# Designing a nanobody against ribosomal protein bS6

This site asks one binder to handle two kinds of surface: strands with exposed aliphatic and aromatic side chains, and a long loop that mixes charges, hydrophobic residues and free backbone groups. The target is the small ribosomal subunit protein bS6 from Anaplasmataceae. Every structure and outcome here is computed, and none comes from a binding experiment.

Target sequence: MPLYEFTFIAQQGLTQYELEGLVKGLSSLLTKNGAELLKYEYWGLLDFAYTIDKMNKGHYCMIYIKATPSSMDEFKRKVRLNEDVLRFLCLKKDKLPKGDSLMIQANQV

Starting nanobody: EVQLVESGGGLVQPGGSLTLSCAASGFTVSTRPMAWYRQAPGKKRELVAGIALLDALKYMDSVKGRFTISRDNAKNSVYLQMNSLRAEDTAVYYCATDDNDLTPGSDSGSYLWGQGTLVTVSS

Modelled complex:
Amino acid sequence: MPLYEFTFIAQQGLTQYELEGLVKGLSSLLTKNGAELLKYEYWGLLDFAYTIDKMNKGHYCMIYIKATPSSMDEFKRKVRLNEDVLRFLCLKKDKLPKGDSLMIQANQV
Amino acid sequence: EVQLVESGGGLVQPGGSLTLSCAASGFTVSTRPMAWYRQAPGKKRELVAGIALLDALKYMDSVKGRFTISRDNAKNSVYLQMNSLRAEDTAVYYCATDDNDLTPGSDSGSYLWGQGTLVTVSS
Repeated sequence: MPLYEFTFIAQQGLTQYELEGLVKGLSSLLTKNGAELLKYEYWGLLDFAYTIDKMNKGHYCMIYIKATPSSMDEFKRKVRLNEDVLRFLCLKKDKLPKGDSLMIQANQV
Repeated sequence: EVQLVESGGGLVQPGGSLTLSCAASGFTVSTRPMAWYRQAPGKKRELVAGIALLDALKYMDSVKGRFTISRDNAKNSVYLQMNSLRAEDTAVYYCATDDNDLTPGSDSGSYLWGQGTLVTVSS
């Protein structure tokens, strides 16, 4: 099964609790369709370079997904209907990263 | 070959401005997170600013409002505009990205670094 990097922005008004519920709901949606969430990173409540839907911030999240192309297409279709998700980008990847992405790490030696 | 090349460092007075550039080759800057890190003598390398997919912007607290990261996809380059510079900003500045599948045999979770460019803020 192909590997995907799925980056999305959740609307700024979500509490941390509500954001966790959103991510759990997305994970459940994936497993219902035979896909698997392998990794999750929360990048923070970050400023947009440009305003989206009159908002200047959003919760940026990244997940790695193992899925067939058809399962991934169905997942994307359902995510587009979710009012709490403002934007997403899905990229096919060859490898699952072992460590934290550049966006999380504050210090390196 | 895949590489990052920083430029634009130099000596500048406190309160001054400097623009750092990072030219990428062998990959496209728009398809992955890009960041500026810095390392002062005797200190750990730290994230200064990042720009990621969907134009996510991240800044360390001490530079927020003074530094601006940007990306020029046509020039395949990333920039760091540094304003209101302080002595504490003196460091070697590195451009970086995740090296997930950029170089043959690379480990997942590795980073690709440039050579660095020195910024000195002194009277």

Numbering runs sequentially along each chain, without an antibody scheme, and residues belong to the binder unless marked as the target's. Each step edits the parent sequence, meaning the best design so far, which changes only where stated.

## CDR3 and the target's long loop

Step 1 pairs G109P with Y111F. G109 grazes target P97 to G99, while Y111 lies against target L102 and hydrogen-bonds to target Q105 and the target D100 backbone. Predicted affinity is about the same. P109 rests on target K98 and G99, and F111 keeps packing without the hydrogen bonds, so added packing may offset the missing hydroxyl.

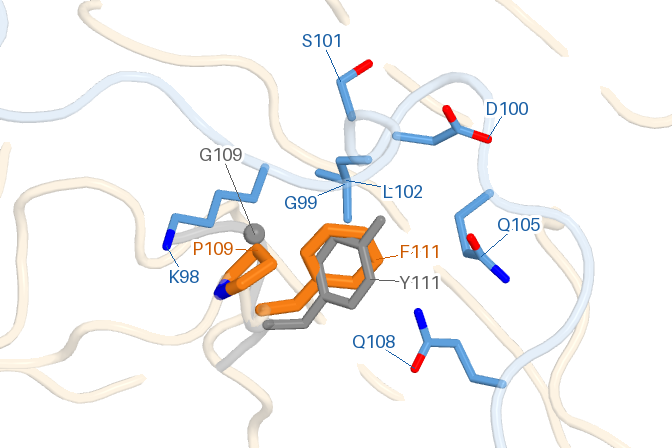
G109P and Y111F near target K98, L102 and Q105, with old side chains gray, new ones orange and target residues blue. Dashes in these pictures mark polar contacts in a single prediction; the description keeps to bonds found in a majority of the models.

Step 2 combines Y111N with D98N, whose aspartate hydrogen-bonds to the target L102 backbone. Predicted affinity hardly moves. N98 loses that bond and N111 keeps only a bond to target Q105, suggesting that the lost contacts are dispensable in this parent sequence.

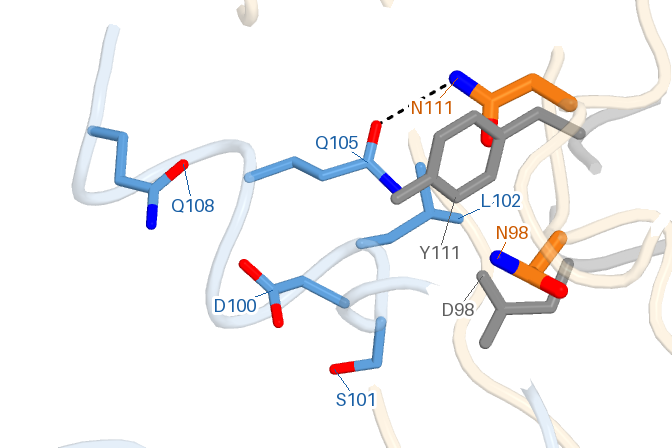
D98N and Y111N beside target D100, L102 and Q105.

Step 3, D101K, reverses a charge that sits against target K95 and near the like-charged target D94. Predicted affinity is far lower. The complex cannot be modelled reliably, and the old contacts do not clearly explain so large a loss.

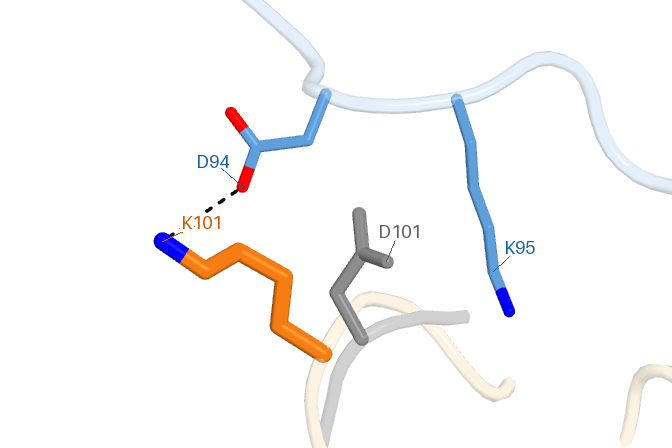
D101K with target D94 and K95.

## CDR1 and the contact with target K98

Step 4 makes T28D in CDR1, where the threonine has no lasting target contact. Predicted affinity is higher, and D28 joins the parent sequence. It has no lasting contact either, though S108 gains a hydrogen bond to the target K98 backbone. Long-range attraction to the loop's lysines is one possible cause.

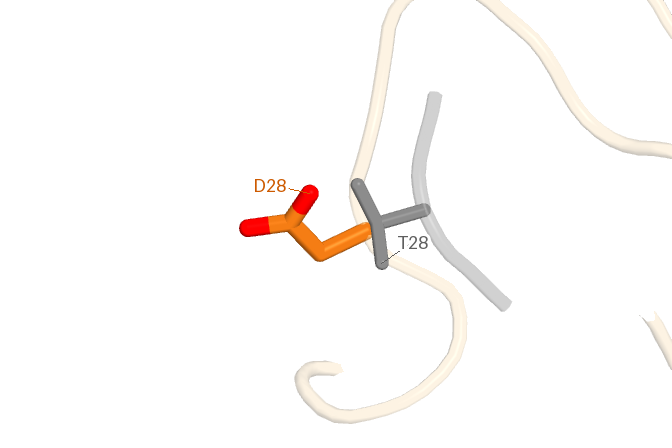
T28D, with no target residue close enough to draw.

Step 5 brings R32Y in CDR1 and S108E in CDR3. R32 is near the like-charged target K93, and S108 touches target P97 and K98. The pair gives higher predicted affinity, and both edits are carried forward. Y32 only brushes target K93, while E108 forms a salt bridge with target K98. Less repulsion, the new ion pair or both could be responsible.

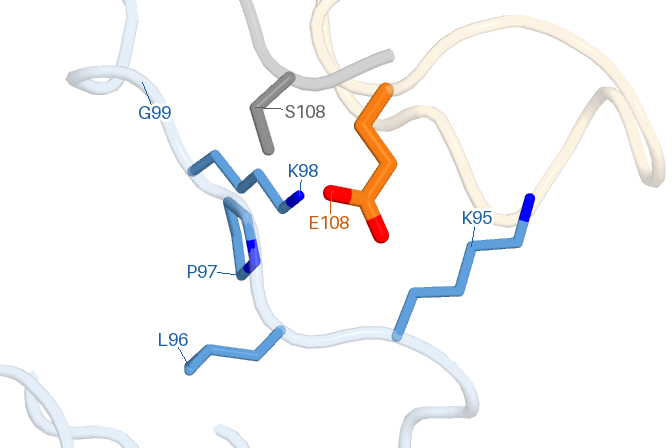
S108E alongside target P97 and K98.

Step 6, E108V, replaces that salt-bridging glutamate with a small hydrophobic residue. Predicted affinity is much lower. V108 makes no stable target contact, which suggests that pairing with target K98 matters.

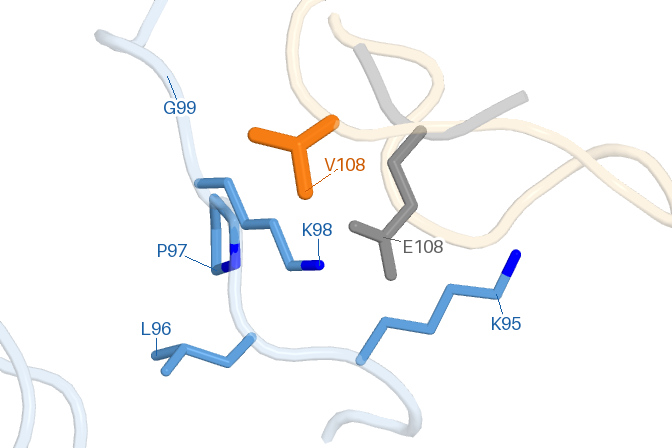
E108V alongside target P97 and K98.

Step 7 repeats E108V and adds T31E, at a CDR1 threonine resting on target L91. Again, predicted affinity is far lower. E31 keeps that contact and bonds through its backbone to target K93, apparently too little to replace the salt bridge.

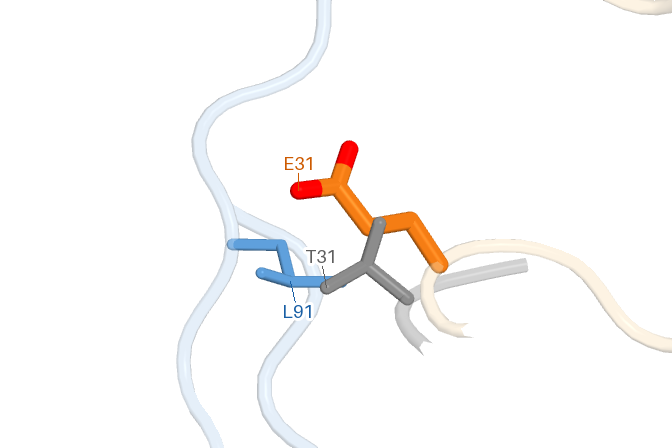
T31E next to target L91.

## Around target K95 and L102

Step 8 is N100D, at a CDR3 asparagine that skims target K95. Predicted affinity is essentially unchanged. D100 only grazes target K95 and P97, and new framework packing on target V109 brings no evident benefit.

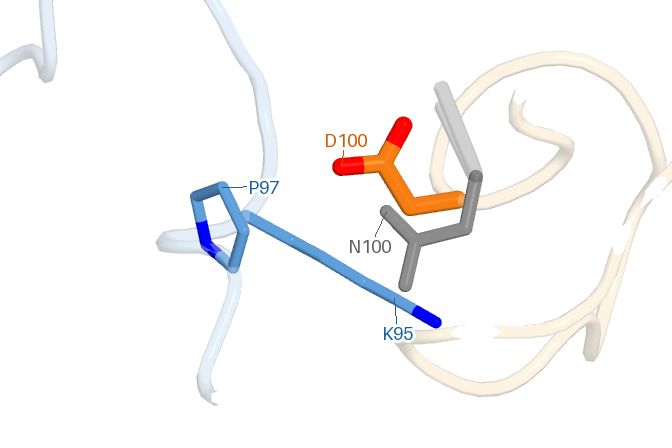
N100D near target K95 and P97.

Step 9, G50Y, enlarges a CDR2 glycine in faint contact with target L102. The result is lower predicted affinity. Y50 packs against target L102 and M103, but P33 loses its contact with target L102, so the ring may disturb the existing fit.

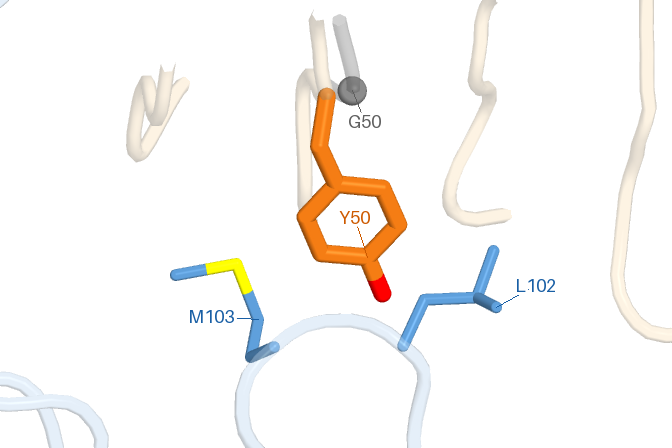
G50Y with target L102 and M103.

Step 10 combines N100D with G105S, both at CDR3 positions that lightly touch target K95. Predicted affinity is higher, and both enter the parent sequence. D100 now hydrogen-bonds through its backbone to target K95 and also bonds to the target K98 backbone. D101 gains a salt bridge with target K93, and T103 a backbone bond to target K95. Since N100D alone is neutral, the serine appears to matter, at least alongside D100. Its own contact stays faint, so it may act by shaping CDR3.

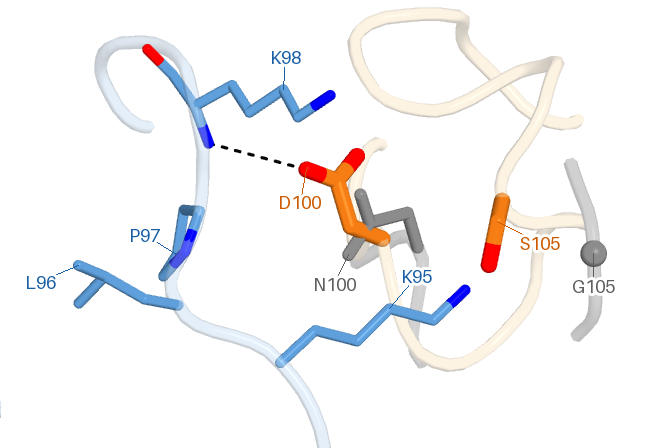
N100D and G105S along target K95 to K98.

Step 11 makes D100R at that newly bonded aspartate, plus Y111Q at the tyrosine contacting target Q105 and V109. Predicted affinity comes out lower. R100 keeps the backbone bond to target K95 and reaches target Y64 but loses target K98, while Q111 retains only glancing contacts. Positive charge among lysines or the missing ring could be the cause.

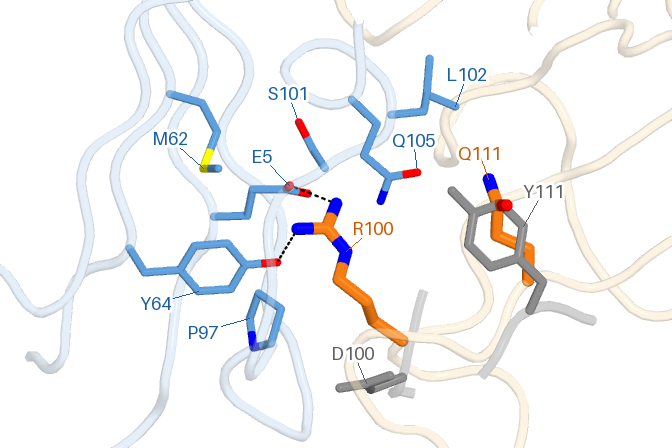
D100R and Y111Q with target Y64, P97, L102 and Q105.

## CDR2 and the acidic stretch of CDR3

Step 12 pairs K58L with E108Y. In CDR2, K58 hydrogen-bonds to target N107 and the backbone of target L102 and Q105, while E108 pairs with target K98. Predicted affinity is far lower. L58 merely rests on target A106, and Y108 has no steady partner. Two polar anchors vanish together, so their shares of the loss are unknown.

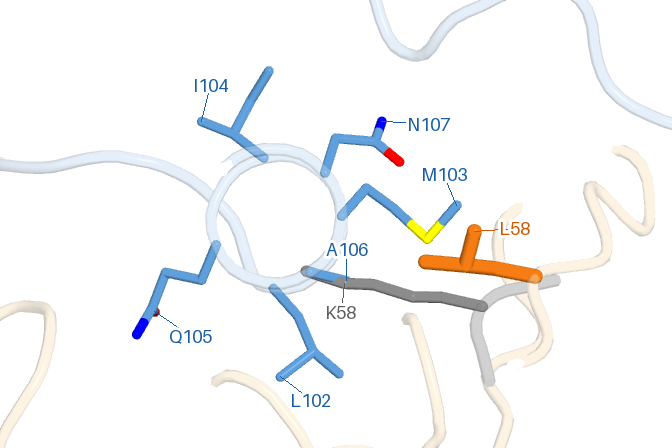
K58L beside target L102 to N107.

Step 13 is D101Y. The aspartate pairs with target K93 and hydrogen-bonds to the backbone of target D94 and K95. This edit leaves predicted affinity much lower. Y101 lies against target P97 instead, probably a poor exchange for the polar network.

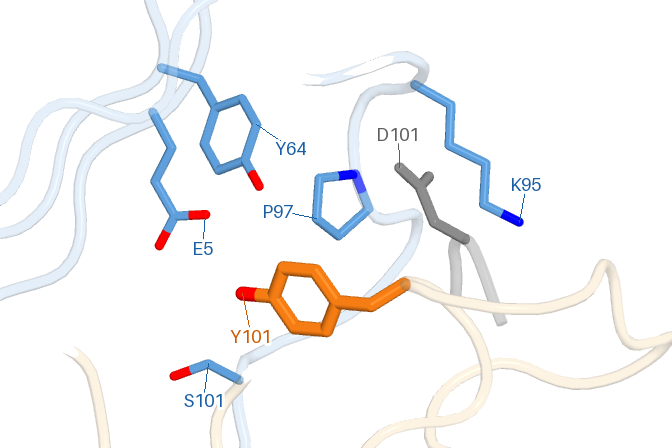
D101Y near target Y64, K95 and P97, with the old binder laid onto the new pose.

Step 14 combines D101Y with M34V, at a CDR1 methionine that scarcely reaches target L102. Predicted affinity is again far lower. V34 stays marginal and Y101 finds no stable contact. Given step 13, losing the aspartate is probably explanation enough.

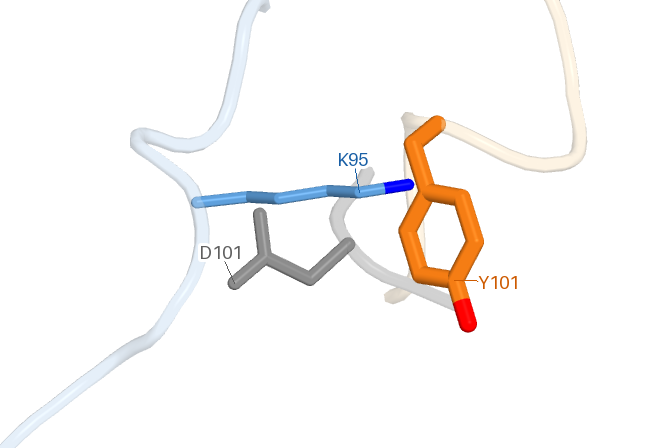
D101Y near target K95, with the old binder laid onto the new pose.

Step 15 makes G50R and K58A, changing the glycine beside target L102 and the lysine that bonds to the target loop's backbone. Much lower predicted affinity follows, and no reliable binding geometry emerges. Crowding at 50 and lost bonds at 58 would fit steps 9 and 12, but neither is isolated here.

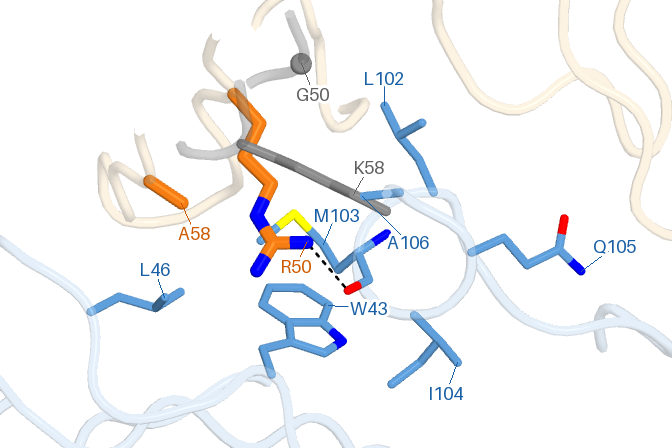
G50R and K58A with target W43, L102, M103 and Q105.

Step 16 applies D99E and D101Q to two aspartates that both pair with target K93. Predicted affinity is far lower. E99 has no lasting contact, while Q101 bonds to target Y64 and the target K95 backbone. Neither retains its salt bridge, a likely reason for the loss.

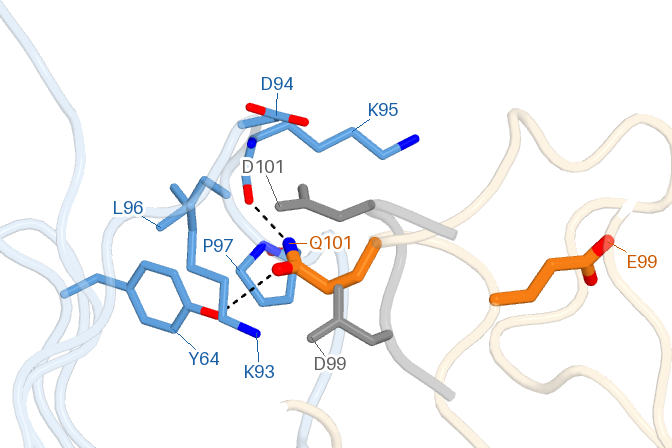
D99E and D101Q with target Y64, K93 and K95.

Step 17, A56P, alters a CDR2 alanine nestled against target W43, Y60 and M103. Predicted affinity is much lower. No dependable model of the complex results, but proline's rigid ring and missing backbone NH could distort CDR2.

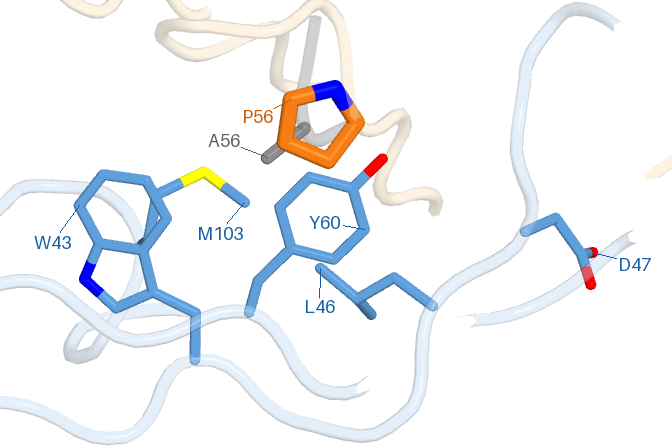
A56P among target W43, Y60 and M103.

## What this target wants from a binder

The best design comes from step 10 and carries T28D, R32Y, N100D, G105S and S108E. Its predicted affinity is far higher than that of the start, and its interface is modelled with moderate confidence.

Final nanobody: EVQLVESGGGLVQPGGSLTLSCAASGFDVSTYPMAWYRQAPGKKRELVAGIALLDALKYMDSVKGRFTISRDNAKNSVYLQMNSLRAEDTAVYYCATDDDDLTPSSDEGSYLWGQGTLVTVSS

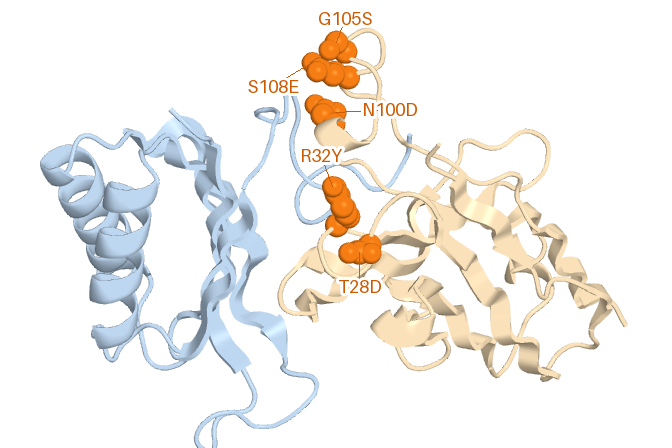
The final complex, with the target pale blue, the binder pale orange and side chains that differ from the start as orange spheres.

Along the target's lysine-rich loop, the predictions favor carboxylates. The clearest cases are D101 facing target K93 and E108 facing target K98, where every replacement tried gives far lower predicted affinity. D99 also pairs with target K93, and D100 is favored together with S105. In CDR1, D28 helps without direct contact, while Y32 is never tested alone. Position 111 appears more forgiving, at least in the starting design.

On the target's strands, the models keep A52, L53, L54 and A56 as a hydrophobic patch, although only 56 is edited. Nearby, they favor glycine at 50 and, judging from paired edits, a hydrogen-bonding lysine at 58. They argue against bulk at 50, proline at 56, positive charge in the acidic stretch of CDR3, and trading salt bridges for hydrophobic side chains.